The binder covered a surface of D-ribose pyranase from Pasteurella multocida where a helix runs beside a strand, forming a hydrophobic patch bordered by charged residues. All structures and outcomes described here were computed, and none was verified by measurement.

Target sequence: MKKTALLNAPLSQVIATLGHTDSLTICDAGLPIPKQIERVDLALSAGVPSFLQTFHAVVTEMFVERAIIAEEIKEKNPKILTALLNSLAQLEQQQGNQIEVQYVSHDMFKTYTHASKAIVRSGECSPYANIILYSGVPF

Starting minibinder, 68 residues: SLEEELRELEREERDLEMAIAFLERLIAKNEASGDPKKQEEAEKDKEFLQELKEKLAEVRARKAAVQQ

Computed backbone of the complex, before any changes:
Amino acid sequence: MKKTALLNAPLSQVIATLGHTDSLTICDAGLPIPKQIERVDLALSAGVPSFLQTFHAVVTEMFVERAIIAEEIKEKNPKILTALLNSLAQLEQQQGNQIEVQYVSHDMFKTYTHASKAIVRSGECSPYANIILYSGVPF
Amino acid sequence: SLEEELRELEREERDLEMAIAFLERLIAKNEASGDPKKQEEAEKDKEFLQELKEKLAEVRARKAAVQQ
């Protein structure tokens, strides 16, 4: 059995193949996912898994150097943004780097998801609970 | 219990402190960038930072009240 928290086989494979600057999107249940992008659909039911549960599982395996978040989250979902900022701060301490965060409009966010290696769908039903994570190099 | 409430308040306090420190670093970097769009982002983040600082003060006051 795997020793780490991430058990999902397709997601484990995607993360294992990420190169420097490749991106992985983690999204809420409602984000449009382009048909040509690999979909890792974890949604079981409303709220399960949450966005934060999904994020925490991914970052146990992925070395992150940069993230993109839709600017609308600041007004529309401050609770998730606060938790996300806290989690990114903890991740920096674990990784020994500084993670750059860029805010973009939700429209631009959706455009950037077309370049992701995969899009991971959570069961999250609160608005704008999405992030694009860019793979860094731990060496 | 009061013991459980205190543990939750201590956790919330620590989480807010970490989020605030991370946000302060982002604001400083964007202000120093020379990019007007990033400077506008920093100004919006200062508004969110103020909200977090107010929440932190509320948590600290509640924590002090529980400890009495």

From the binder's first helix, Ala19, Phe22 and Leu23 converged on target Leu85, while Arg25 formed a salt bridge with target Glu92. From its second helix, Phe48 joined the hydrophobic cluster, and Lys38 and Asp45 paired with target Glu100 and Lys74, respectively. Each mutant was compared with the baseline, the best design up to that point.

## Mutant 1: E51K

The predicted consequence of E51K for complex formation was a gain, and the change was carried forward. Neither glutamate nor lysine at this second-helix position held a lasting contact with the target, so direct contacts did not explain the benefit of reversing the charge.

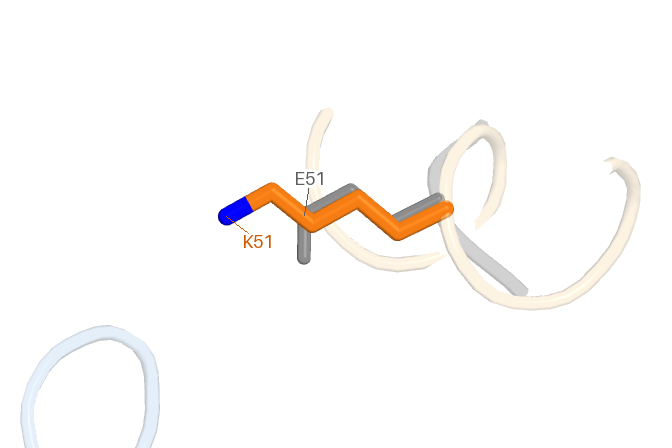
E51K is shown with the old side chain gray and the new one orange; target residues, blue in other close-ups, are too distant to be drawn. Each close-up shows one of several predicted models, with close polar atoms joined by dashes; only those that persist from model to model count as bonds in the text.

## Mutant 2: F48I

Much weaker binding was computed for F48I. Binder Phe48 had rested against target Pro78, Leu81 and Leu85, whereas isoleucine reached only Lys74. Hydrophobicity alone was apparently insufficient: the shorter, branched side chain could not cover the patch as the flat ring had.

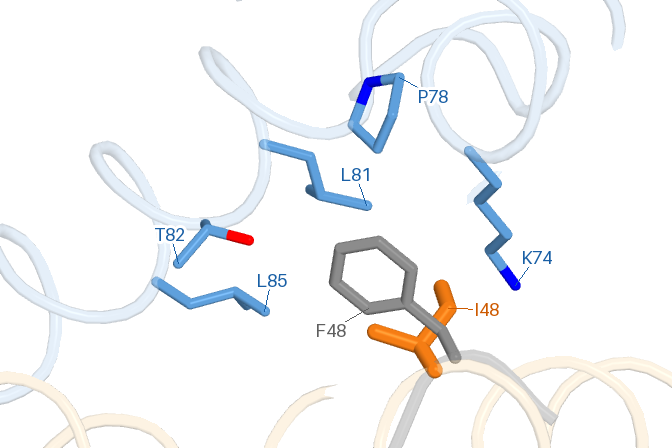
F48I is shown with target Lys74, Pro78, Leu81, Thr82 and Leu85.

## Mutant 3: D15G+L23K+F48W

The D15G+L23K+F48W mutant was dropped, being predicted to bind far worse. In the baseline, binder Asp15 met target Asn86, and binder Leu23 and Phe48 shared target Leu85. The mutant could not be placed reliably. A helix-loosening glycine, a charge beside the hydrophobic patch and a larger ring could each have contributed.

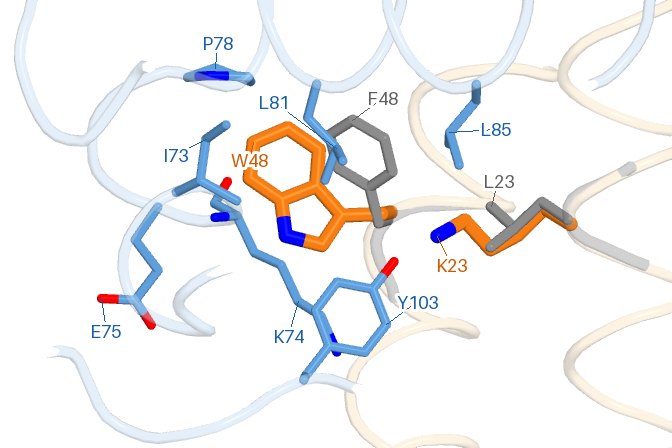
F48W and L23K are overlaid on the earlier design's pose, near target Pro78, Leu81, Leu85 and Tyr103.

## Mutant 4: K29R

K29R was classed as preserving predicted affinity, and was not retained. Lys29, on the binder's first helix, had only grazed target Glu100. Arginine formed salt bridges with target Glu92 and Glu100, lay against Gln98 and hydrogen-bonded to the Ile99 backbone. These polar contacts may have repaid only the cost of shedding water and immobilizing a long side chain.

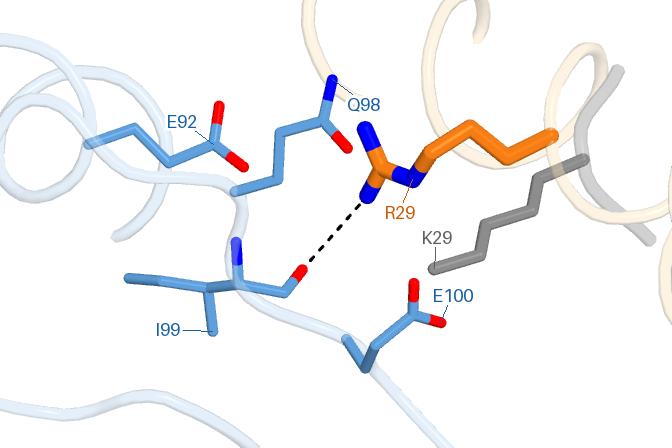
K29R is shown with target Glu92, Gln98, Ile99 and Glu100.

## Mutant 5: A19Y

The A19Y mutant was predicted to bind far less tightly than the baseline. Binder Ala19 had sat against target Leu85 and Asn86, and with tyrosine no dependable binding arrangement emerged. The helices probably approached too closely here to admit an aromatic ring.

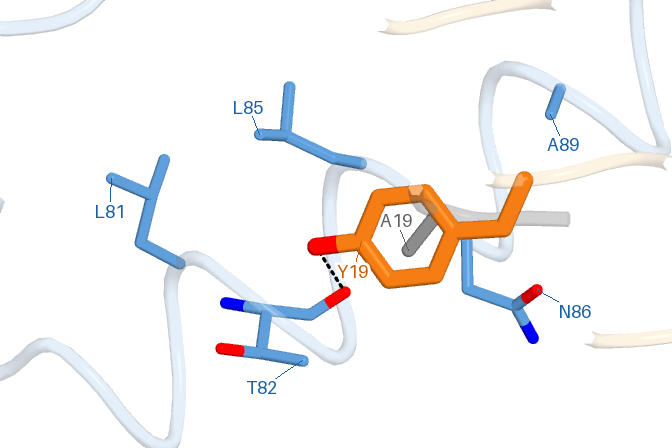
A19Y is shown with target Leu81, Thr82, Leu85, Asn86 and Ala89.

## Mutant 6: R25Q+D45A+F48Y

R25Q+D45A+F48Y was modelled as a large regression from the baseline. The binder lost its salt bridges to target Glu92 and Lys74 and docked differently. Its Gln25 had no stable partner, Ala45 brushed target Gln36, and Tyr48 lay on target Thr111 and His114, away from the original patch. Because polar and hydrophobic anchors changed together, their effects could not be separated here.

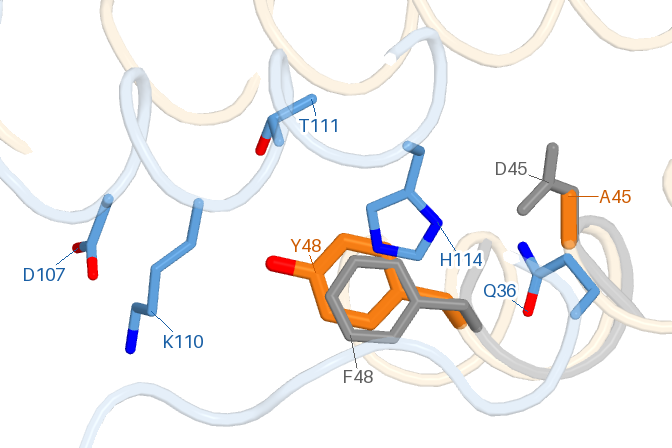
F48Y and D45A are shown near target Gln36, Thr111 and His114, with the old binder overlaid on the new pose.

## Mutant 7: F48Y

For F48Y alone, the predicted consequence was a large loss in complex formation. The fit of binder Phe48 against target Pro78, Leu81 and Leu85 gave way to an uncertain placement of the whole binder. Tyrosine adds only a hydroxyl, suggesting that this nonpolar site lacked either room or a hydrogen-bond partner for it.

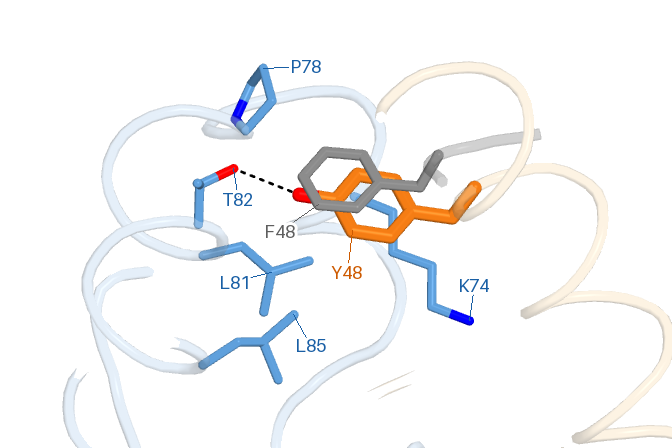
F48Y is shown with target Lys74, Pro78, Leu81, Thr82 and Leu85.

## Mutant 8: L23T+D45L+L52F

Weaker binding was computed for L23T+D45L+L52F. Binder Thr23 kept little of leucine's contact with target Leu85, and binder Leu45 still met target Tyr103 but could not pair with Lys74. Binder Phe52 reached target Leu85 in addition to Thr82, while binder Asp15 and Met18 lost their packing. The added aromatic contact apparently did not offset the losses, although no single change could be blamed.

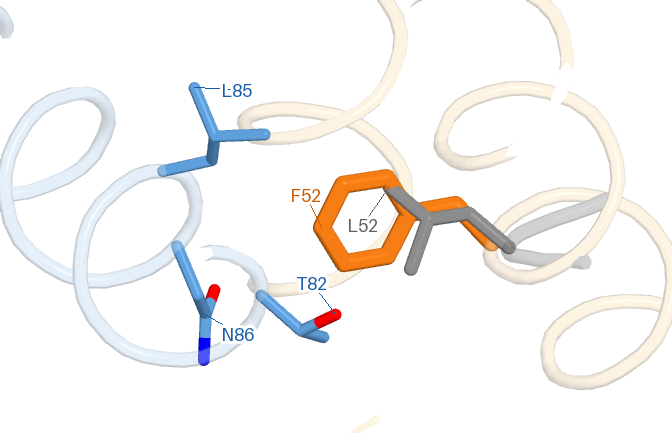
L52F is shown with target Thr82, Leu85 and Asn86, with the old binder overlaid on the new pose.

## Mutant 9: R25Q

The R25Q mutant was discarded, with far poorer binding expected. Binder Arg25 had paired with target Glu92 and leaned on Gln98, whereas the shorter, neutral glutamine sustained neither contact. New packing between binder Leu26 and target Tyr103 did not compensate, suggesting that arginine's charge and reach mattered.

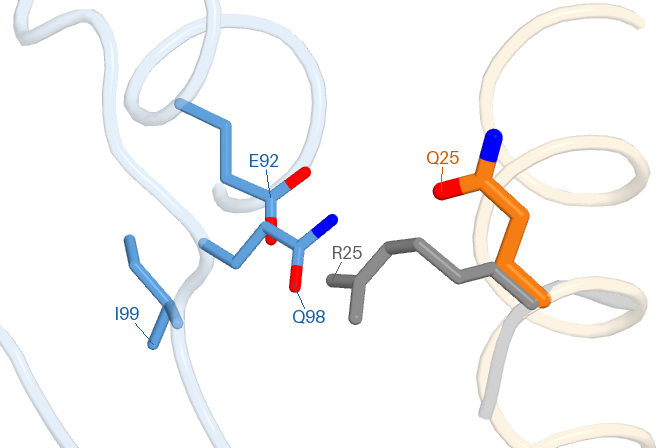
R25Q is shown with target Glu92, Gln98 and Ile99.

## Mutant 10: M18G

M18G was classed as strongly enhancing predicted affinity, and joined E51K in the baseline. Binder Met18 had lain against target Ala89 and Gln90, while glycine only skimmed Leu85, Asn86 and Ala89.

Contacts rearranged along the first helix. Binder Asp15 now hydrogen-bonded to target Asn86 and met Ala83, and binder Leu16 reached target Thr82. In exchange, binder Ala19 and Leu26 lost their packing against target Asn86 and Val101, respectively. Although glycine usually destabilizes helices, removing the side chain probably let this one settle into a better position.

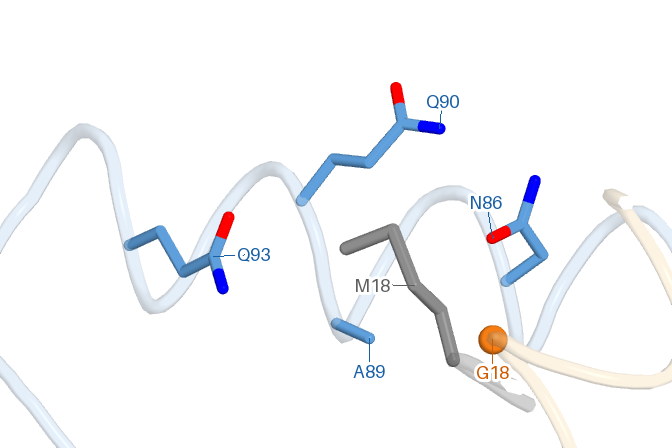
M18G is shown with target Asn86, Ala89, Gln90 and Gln93.

## Mutant 11: G18M+R25Q+K44F

The G18M+R25Q+K44F mutant was predicted to bind less tightly than the baseline. The binder shifted, placing its Met18 on target Met108 and leaving its Gln25 without arginine's bridge to target Glu92. Binder Lys44 had lightly touched target Glu71 and Lys74, whereas phenylalanine met Lys35 and Gln36. Earlier mutants cast suspicion on the first two changes, but the effect of K44F remained unresolved.

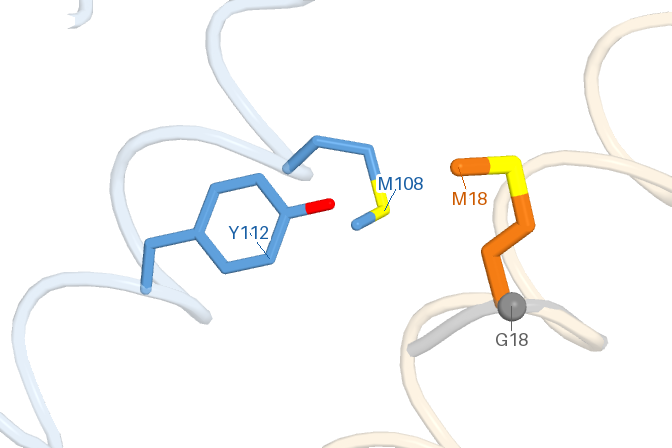
G18M is shown with target Met108 and Tyr112, with the old binder overlaid on the new pose.

## Mutant 12: K44R

K44R was modelled as roughly level with the baseline, and was not adopted. On the binder's second helix, arginine turned a marginal contact with target Glu71 into a salt bridge, but also lay near the positive target Lys74. Attraction and repulsion may have cancelled. A new hydrogen bond from binder Glu41 to the target Tyr103 backbone brought no evident benefit.

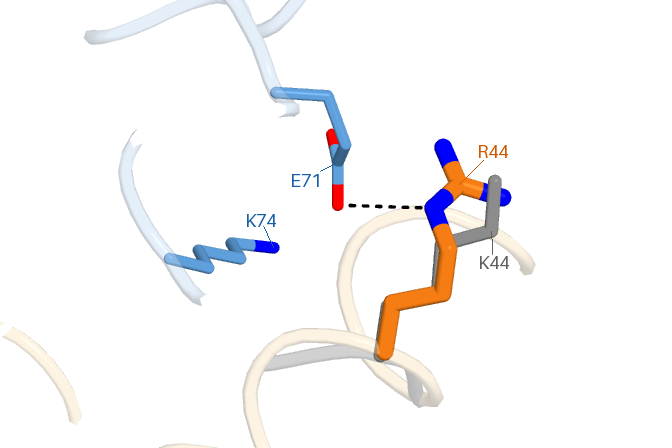
K44R is shown with target Glu71 and Lys74.

## Mutant 13: R25E

The predicted effect of R25E on complex formation was a large loss. Binder Arg25 had engaged target Glu92, Gln98 and the Ile99 backbone; glutamate held none of them, and the binder sat differently. Repulsion from target Glu92 was plausible, but since neutral glutamine also fared badly, losing arginine may have been enough.

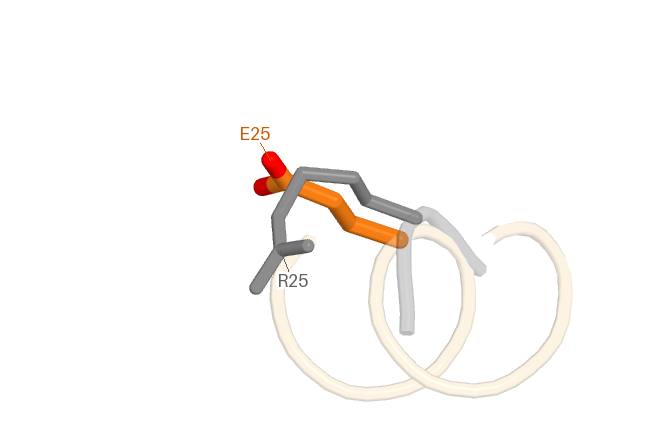
R25E is shown with the old binder overlaid on the new pose and no target residue near enough to draw.

## Mutant 14: G18A

Much weaker binding was computed for G18A. Like glycine, alanine scarcely contacted the target, yet the surrounding contacts reverted to those seen with methionine. Binder Asp15 lost target Ala83 and its hydrogen bond to Asn86, and binder Leu16 left target Thr82. Even a methyl group seemed enough to prevent the seating that glycine allowed.

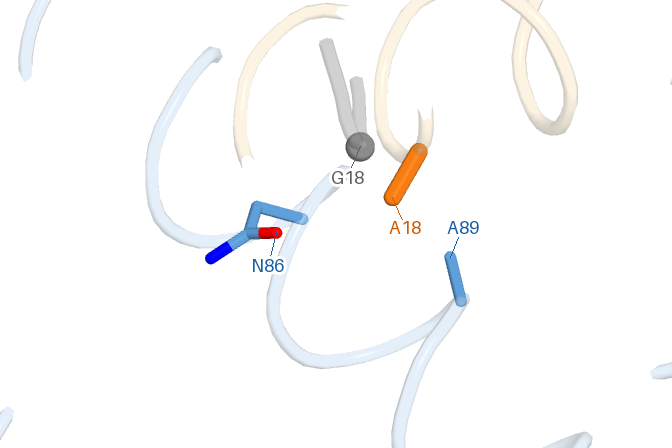
G18A is shown with target Asn86 and Ala89.

## Mutant 15: L26K+E41Q+K44R

The L26K+E41Q+K44R mutant was predicted to bind better and became the baseline. Binder Leu26 had only brushed target Val101, whereas lysine paired with Glu92 and took over the hydrogen bond to the Ile99 backbone from binder Arg25. Binder Gln41 replaced glutamate's faint contacts with hydrogen bonds to the backbone of target Val101 and Tyr103, and packed against Tyr103 as binder Asp45 ceased to. An amide suits a strand edge because it both donates and accepts hydrogen bonds.

Binder Arg44 again bridged to target Glu71. Since K44R alone had been neutral, the gain probably involved one or both of the other changes.

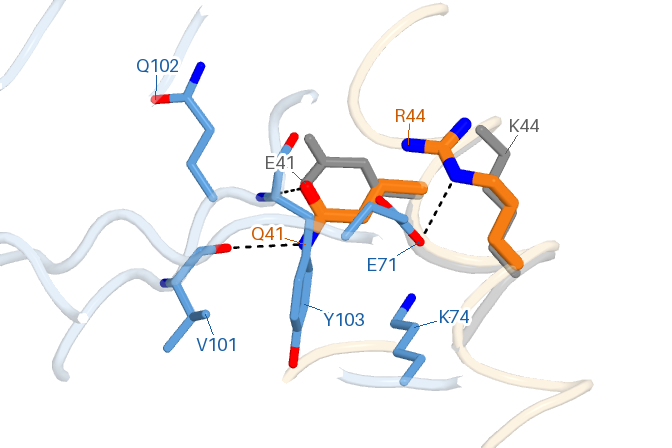
E41Q and K44R are shown with target Glu71, Lys74, Val101, Gln102 and Tyr103.

## Mutant 16: G18H

G18H was classed as sharply lowering predicted affinity. Histidine packed against and hydrogen-bonded to target Asn86, which glycine had hardly touched. However, binder Glu8, Asp15 and Leu16 lost their respective contacts with target Lys79, Ala83 and Thr82. As with methionine and alanine, a side chain here appeared to prop the early part of the helix away from the target.

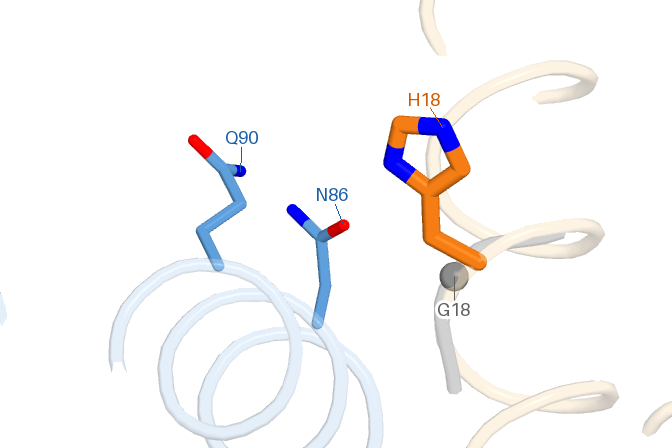
G18H is shown with target Asn86 and Gln90.

## The resulting design and the target's preferences

The best design was mutant 15, carrying M18G+L26K+E41Q+K44R+E51K. It was predicted to bind far better than the starting design, and its interface was modelled with confidence.

Final sequence: SLEEELRELEREERDLEGAIAFLERKIAKNEASGDPKKQEQAERDKEFLQKLKEKLAEVRARKAAVQQ

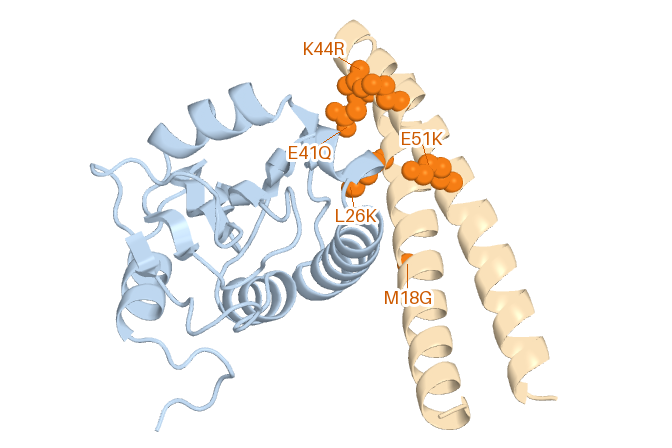
The final complex is shown with the target pale blue, the binder pale orange and side chains differing from the start as orange spheres.

The predictions favored a hydrophobic center, with binder Ala19, Phe22 and Leu23 around target Leu85 and binder Phe48 against target Pro78 and Leu81. At the rim, they favored binder Arg25 opposite target Glu92 and, as a group, binder Lys26, Gln41 and Arg44, which engaged target glutamates and backbone. Binder Lys51 was also preferred, and in the final model paired with target Glu75.

Leaving space appeared equally important, with glycine favored at binder position 18 and a small residue at 19. The predictions argued against any tested side chain at 18, an aromatic ring at 19, glutamine or glutamate at 25, and even close substitutes for phenylalanine at 48. Extra salt bridges from binder positions 29 or 44 offered no predicted gain on their own.